Substitutions in a minibinder against single-stranded DNA-binding protein

The target was single-stranded DNA-binding protein.

Target sequence: MRSINRFTVAGNVGSVTSFNKAVKVSIAADRHWTNDAGKKETRTDWVTVTVFDDQAAWIKENVSKGQPVIAEGRINNSSYEKDGETIYTTDLVATTFNAFQVANANASD

Starting binder sequence: DAAAPFSGKKGTLAEVRAVLREAERLLRRVERDRDAPDPETRRTIIYILRQMIREARQIIREAERAGGDGDLPSVDVARRTLRILAALQ

The two are predicted to dock like this:
Amino acid sequence: MRSINRFTVAGNVGSVTSFNKAVKVSIAADRHWTNDAGKKETRTDWVTVTVFDDQAAWIKENVSKGQPVIAEGRINNSSYEKDGETIYTTDLVATTFNAFQVANANASD
Amino acid sequence: DAAAPFSGKKGTLAEVRAVLREAERLLRRVERDRDAPDPETRRTIIYILRQMIREARQIIREAERAGGDGDLPSVDVARRTLRILAALQ
């Protein structure tokens, strides 16, 4: 069988945290529904994506809290050694990460 | 660049216009098909497309005011975004 390993998340940037040669970007992804009583509800899912290398460097310098964003990539399981212990991680590794400007920033030219 | 739909200095006016037309065409398709993929995903796709269309139109207006093909941004990130959105629809 041909396999698929992909995620897509769109929302608003919460935080940008750099480490080593990567950044982690938290993304607020809102869900909206109407409950059984007819009341509208909202829930925020916080999804953290990981971006490596040159894209990470650009994100660190240019992406800020609140920006709309869409990210796509793969789900990656890995491990590393720390203080004699094996640490297992699951990362959403974004290969495409697109952030958009808030409209009024460009009006000030 | 990975994070902005229009960035850098490797683009042309023709390329920005082409991306604008592609985004407008996808927006019309998404607006016509109210059942796909789901209401929240559809709303997000429309939001992103409208942001890209607004930015592309501004770039074109500024380029035309300045008399041509100055330092226009690359469209590579915008094209990748359109591919992602089309696949979600």

All structures and effects on binding described here were computed, and none was measured.

1. With E40S, the binder ended up with worse predicted binding than the starting design. Glu40, in the binder's second helix, had rested against target Arg31 and His32 and formed a hydrogen bond to the His32 backbone. The serine variant could not be placed reliably on the target. Serine is short and uncharged, so it probably could not stand in for the carboxylate.

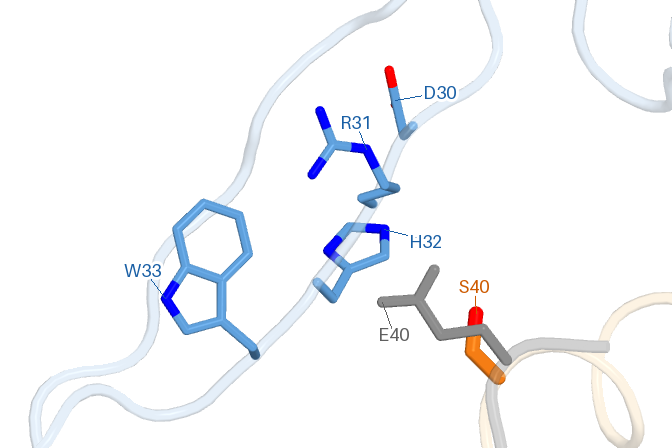
Close-up of E40S, with the old side chain in gray, the new one in orange, and target Asp30, Arg31, His32 and Trp33 in blue. These views use one predicted model apiece and draw its polar contacts as dashes; the text goes by what most predictions agree on, which may be fewer bonds.

2. Given I84Y, the variant was expected to fall far short of the starting design in binding the target. Ile84, in the binder's third helix, had lain against the target's strand residues Glu72 and Thr96. With tyrosine there, the binder's position became uncertain. A plausible reason is that a long, rigid ring did not fit a space suited to a compact aliphatic side chain.

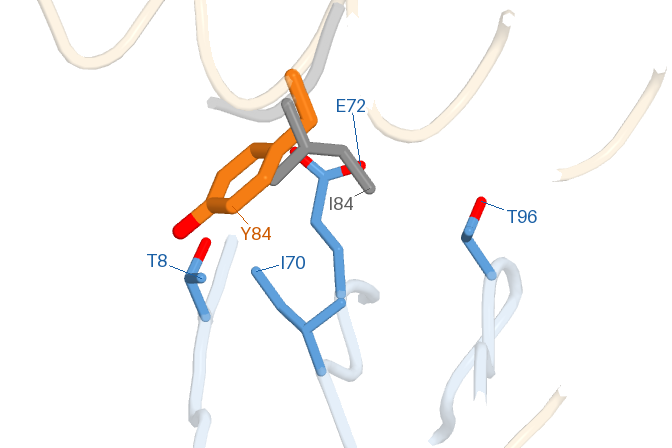
I84Y, with the variant laid onto the earlier design's pose beside target Thr8, Ile70, Glu72 and Thr96.

3. D1S yielded a binder predicted to grip the target about as firmly as the starting design, and it was not kept. At the beginning of the binder's N-terminal strand, neither aspartate nor serine held a lasting contact with the target, which may explain the neutral result. Elsewhere, binder Glu40 lost its contact with target Arg31 at no evident cost.

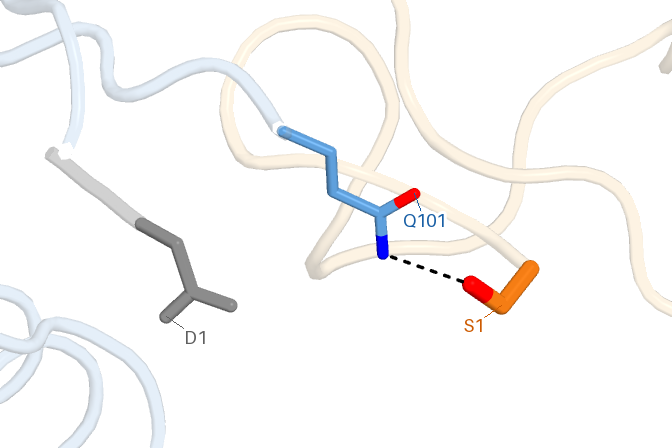
D1S, with the old binder laid onto the new pose and target Gln101 drawn.

4. Judged against the starting design, E40I conferred greatly diminished binding in the prediction. No dependable bound arrangement emerged. An isoleucine side chain cannot form the hydrogen bond that Glu40 made to the backbone of target His32, and a branched hydrocarbon is probably a poor partner for the polar side chains of target Arg31 and His32.

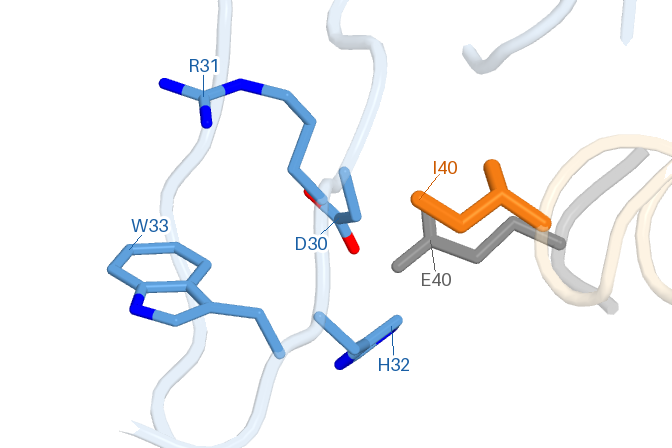
E40I beside target Asp30, Arg31, His32 and Trp33.

5. As for T81F, the binder ended up with far worse predicted binding than the starting design. Thr81, in the binder's third helix, had been hydrogen-bonded to target Asn98, whereas the variant had no well-defined position on the target. Phenylalanine both removed the hydroxyl and added a large ring, and either change could have been responsible.

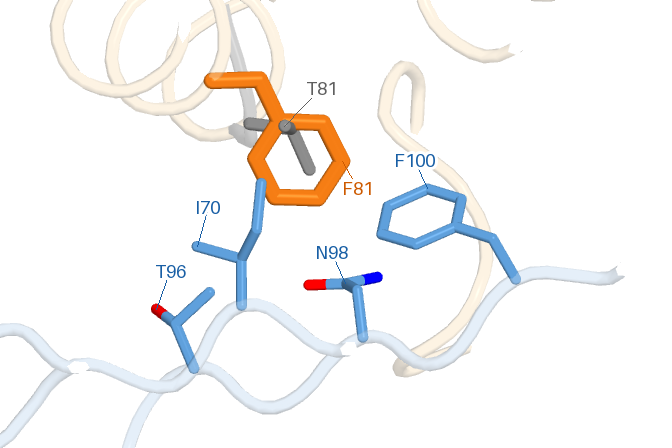
T81F with target Ile70, Thr96, Asn98 and Phe100.

6. Given E40Y, the variant was expected to bind far less well than the starting design. The modelled complex was too uncertain to show what replaced the contacts of Glu40 with target Arg31 and His32. Tyrosine can form hydrogen bonds, but a neutral hydroxyl at the end of a bulky ring was apparently no substitute for an acidic group.

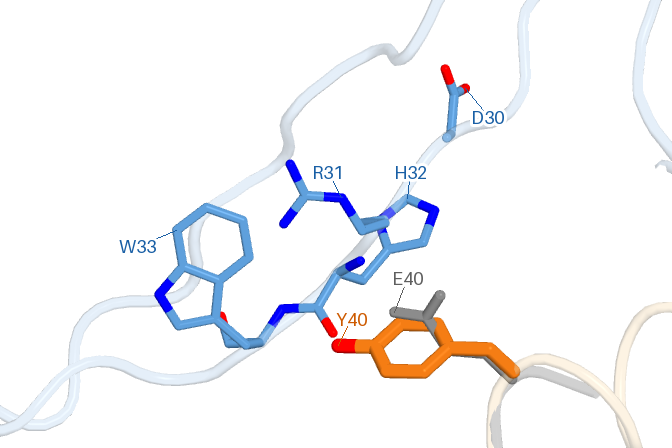
E40Y, with the variant laid onto the earlier design's pose near target Asp30, Arg31, His32 and Trp33.

7. T81I yielded a binder predicted to grip the target less firmly than the starting design, and its placement was unreliable. Isoleucine is branched like threonine and only a little larger, but its side chain cannot hydrogen-bond to target Asn98. Taken with T81F, this suggested that the hydroxyl mattered in itself and that extra bulk added to the penalty.

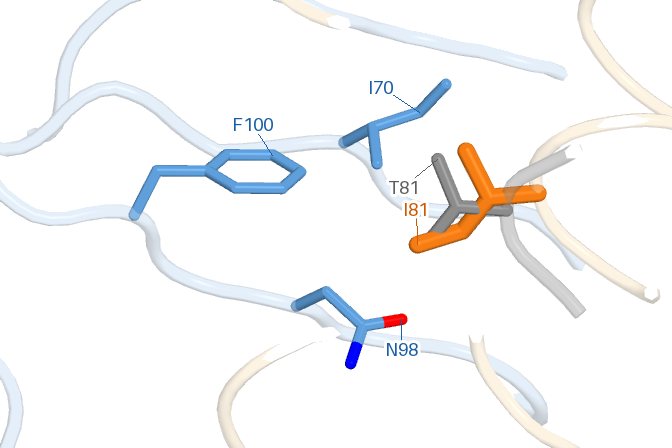
T81I with target Ile70, Asn98 and Phe100.

8. Judged against the starting design, E40K conferred diminished predicted binding. The variant settled into no trustworthy position, so the cause could only be inferred. Lysine kept a long, flexible side chain but reversed the charge beside target Arg31, and its amine cannot accept a hydrogen bond as the carboxylate of Glu40 could.

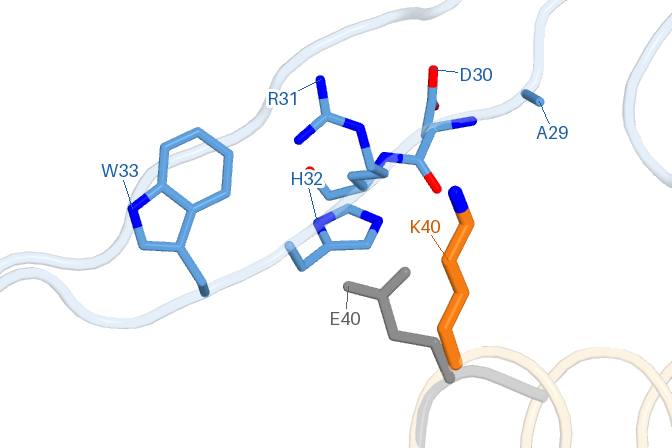
E40K, with the variant laid onto the earlier design's pose next to target Ala29 through Trp33.

9. With Q58R, the binder ended up with about the same predicted binding as before, and the starting design was retained. Neither glutamine nor arginine at this position in the binder's second helix engaged the target consistently, so the added charge seemed to have no partner. Binder Ile84 picked up a contact with target Ile70, without a discernible benefit.

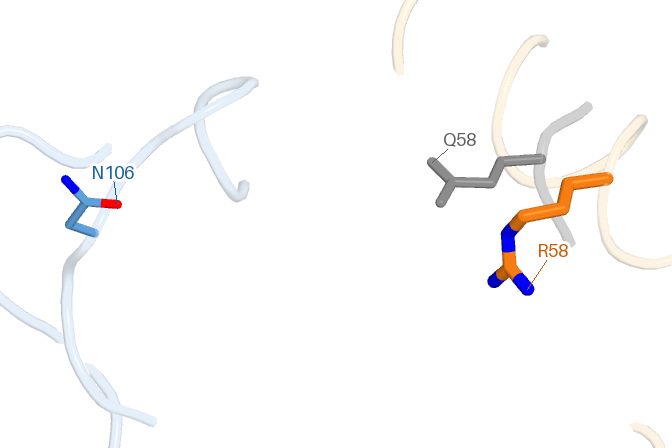
Q58R with target Asn106.

10. Given R43E, the variant was expected to roughly equal the starting design in binding, and it was not carried forward. Arg43, in the binder's second helix, had only grazed target His32, and glutamate made no persistent contact. Charge reversal was thus tolerated one helical turn from binder position 40, presumably because this side chain lay at the margin of the interface.

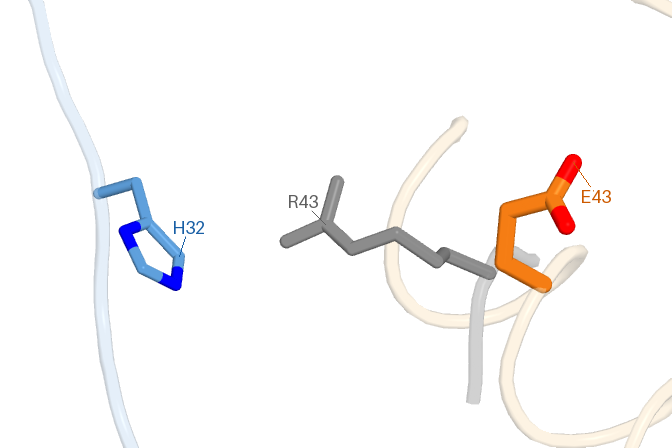
R43E with target His32.

11. I84H yielded a binder predicted to hold the target far less firmly than the starting design. Where Ile84 had fitted against target Glu72 and Thr96, histidine left the complex poorly defined. Histidine and tyrosine both put a flat ring with polar atoms here, which suggested that the site preferred the shape or the nonpolar character of isoleucine.

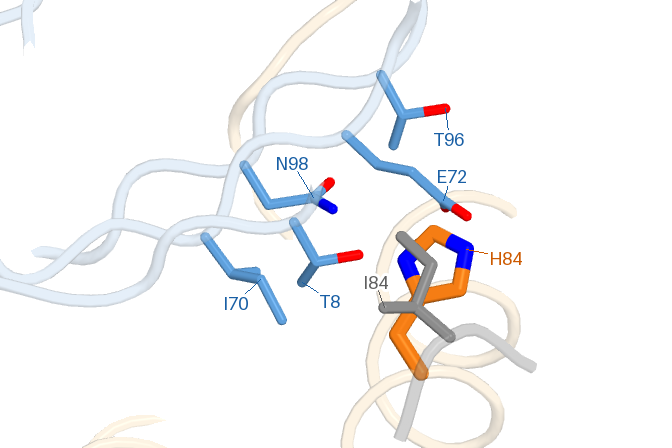
I84H among target Thr8, Ile70, Glu72, Thr96 and Asn98.

12. Judged against the starting design, D1Y conferred no appreciable change in predicted binding and was set aside. Binder Asp1 had lacked a stable contact, while Tyr1 formed main-chain hydrogen bonds with the backbone of target Thr95 and Phe97. These bonds did not involve the ring, and the contacts did not explain why they brought no gain.

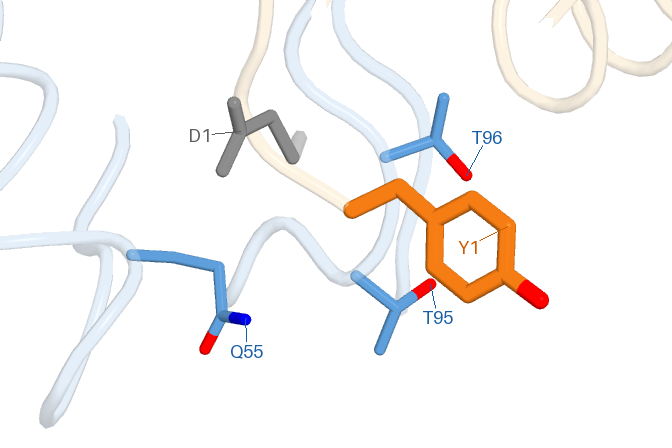
D1Y, with the old binder laid onto the new pose beside target Gln55, Thr95 and Thr96.

13. As for I48L, the binder ended up with better predicted binding than the starting design and became the best design so far. In the binder's second helix, Leu48 touched target Ile70 and Phe100 just as isoleucine had, and binder Ile84 gained a contact with target Ile70. That contact had also appeared with Q58R to no effect, so it was unlikely to be the whole explanation. Leucine branches farther from the backbone and generally favors helices, so it may have fitted the hydrophobic patch better or steadied the helix.

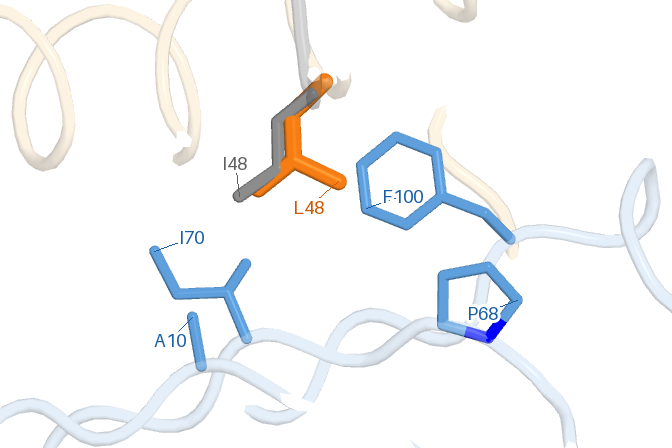
I48L with target Ala10, Pro68, Ile70 and Phe100.

14. Given E40D, the variant was expected to surpass the best design so far in binding, and the substitution was carried forward with Leu48. Asp40 still lay against target Arg31 and His32 and kept the hydrogen bond to the His32 backbone, while also bonding to the His32 side chain. The shorter acid appeared to position its carboxylate better. Since serine, isoleucine, tyrosine and lysine had all fared worse than glutamate, the acidic group was probably what this site required.

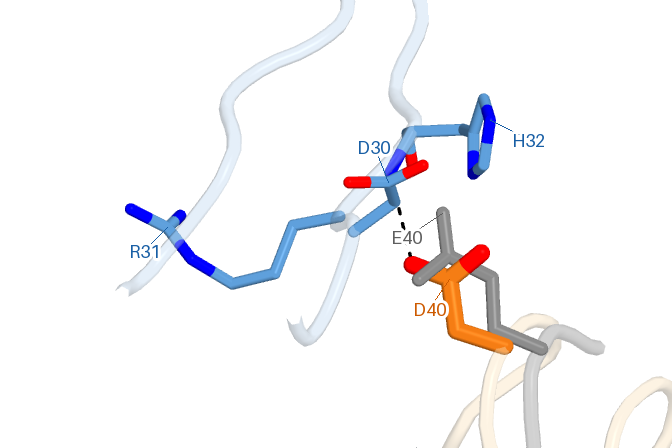
E40D with target Asp30, Arg31 and His32.

15. A3L yielded a binder predicted to grip the target about as firmly as the best design so far, and Ala3 stayed. In the binder's strand, alanine had made backbone hydrogen bonds with target Phe97 and Ala99. Leucine kept the bond to Ala99, lost the one to Phe97, and nestled against target Gln55, Trp58, Ile59 and Phe97. Binder Asp1 lost the backbone bonds it had by then formed with target Thr95 and Phe97, and binder Ala2 lost contact with target Gln55. The new side-chain packing seemed to be offset by poorer strand pairing.

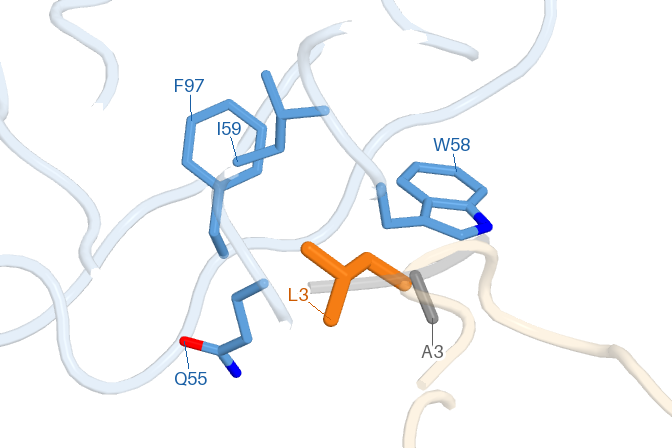
A3L with target Gln55, Trp58, Ile59 and Phe97.

16. Judged against the best design so far, Q51L conferred improved predicted binding, and it was kept along with Asp40 and Leu48. Gln51, in the binder's second helix, had touched target Phe100, whereas leucine reached both Phe100 and Pro68. Binder Arg54 also came to rest on target Ala103. Replacing a polar amide with a hydrocarbon probably covered the target's nonpolar surface more completely, one turn along from binder Leu48.

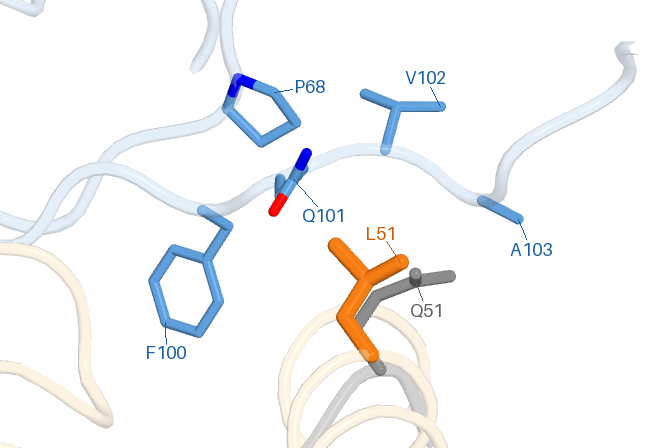
Q51L with target Pro68, Phe100, Gln101, Val102 and Ala103.

17. With D1A, predicted binding ended up about level with that of the best design so far, which remained unchanged. Binder Ala1 preserved the backbone pairing with target Thr95 and Phe97 but lacked the hydrogen bond between the Asp1 backbone and target Gln55. Neither that bond nor the acidic side chain appeared to be essential.

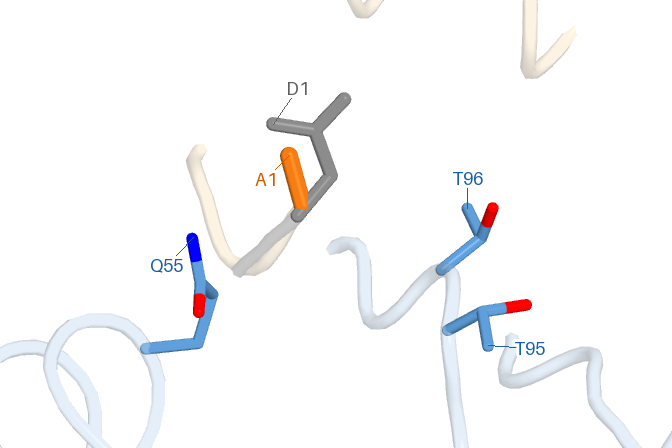
D1A with target Gln55, Thr95 and Thr96.

18. Given L48T, the variant was expected to fall far short of the best design so far in binding. Binder Leu48 had spanned target Ile70 and Phe100, while threonine reached only Phe100. The smaller residue probably left the hydrophobic patch underfilled and placed a hydroxyl in nonpolar surroundings. Threonine is also less favorable in a helix than leucine or isoleucine.

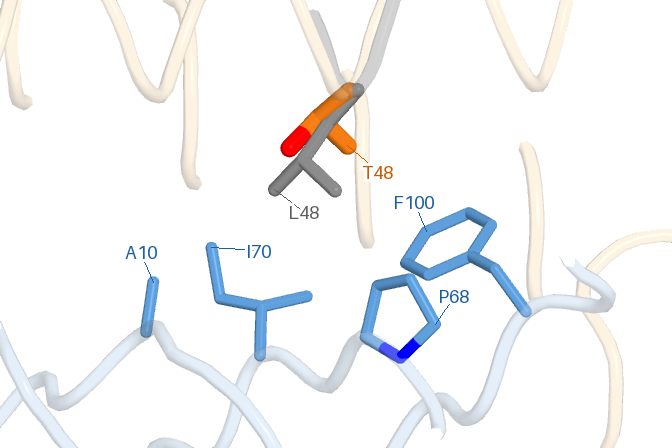
L48T with target Ala10, Pro68, Ile70 and Phe100.

19. D1S, now made alongside Asp40, Leu48 and Leu51, yielded a binder predicted to grip the target more firmly than the best design so far, and it was kept. Ser1 retained the backbone bonds to target Thr95 and Phe97 and lost the one to Gln55. Elsewhere, binder Thr81 gained a contact with target Phe100, and binder Val77 lost its contact with target Asn98. Alanine had made the same local bonds without a gain, so those bonds did not explain the result. The same substitution had been neutral in the starting design, where position 1 was not engaged, which suggested that its effect depended on the rest of the binder.

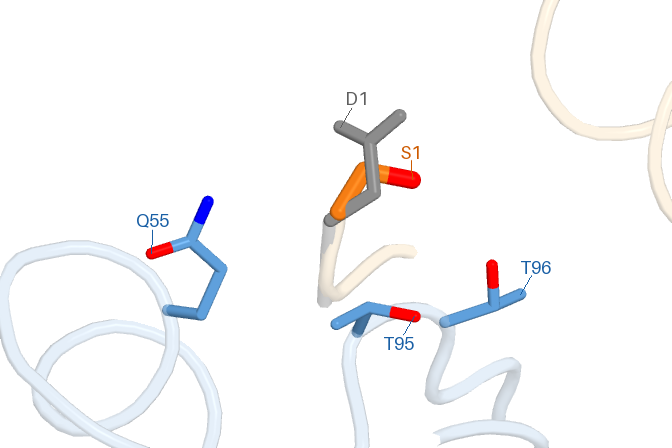
D1S with target Gln55, Thr95 and Thr96.

The best design overall carried D1S, E40D, I48L and Q51L. It was predicted to bind far better than the starting design, and its interface was modelled with confidence.

Final binder sequence: SAAAPFSGKKGTLAEVRAVLREAERLLRRVERDRDAPDPDTRRTIIYLLRLMIREARQIIREAERAGGDGDLPSVDVARRTLRILAALQ

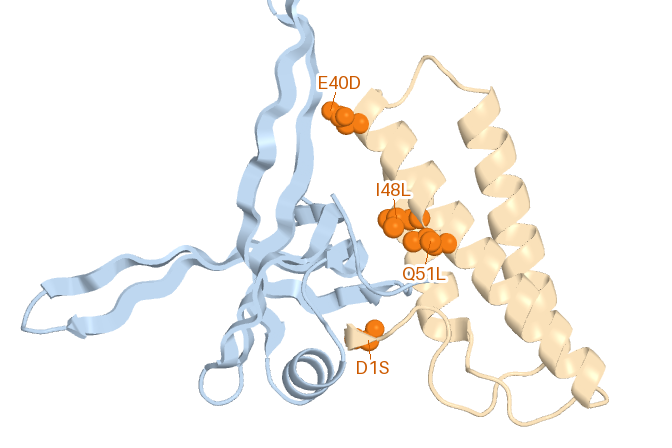
The whole final complex, with the target in pale blue, the binder in pale orange and the side chains that differ from the start as orange spheres.

The predictions favored a binder that covered the target's hydrophobic patch of Pro68, Ile70 and Phe100 with nonpolar side chains. Leucine was the best residue tried at binder positions 48 and 51. In the final design both leucines and binder Met52 met target Phe100, while binder Tyr47 and Leu51 met target Pro68. On the binder's third helix, the predictions favored aliphatic Ile84 against target Ile70, Glu72 and Thr96, and the small, hydroxyl-bearing Thr81 for its hydrogen bond to target Asn98.

At binder position 40 they favored an acid, preferably aspartate, facing target Arg31 and His32. The binder's N-terminal strand paired through its backbone with target Thr95, Phe97 and Ala99 and tolerated several side chains, with serine preferred at position 1 in the final context. The changes to avoid, by these predictions, were neutral or positive residues at binder position 40, a small polar residue at 48, larger nonpolar residues at 81 and polar rings at 84. Changing the charge at the peripheral binder positions 43 and 58 offered no predicted gain.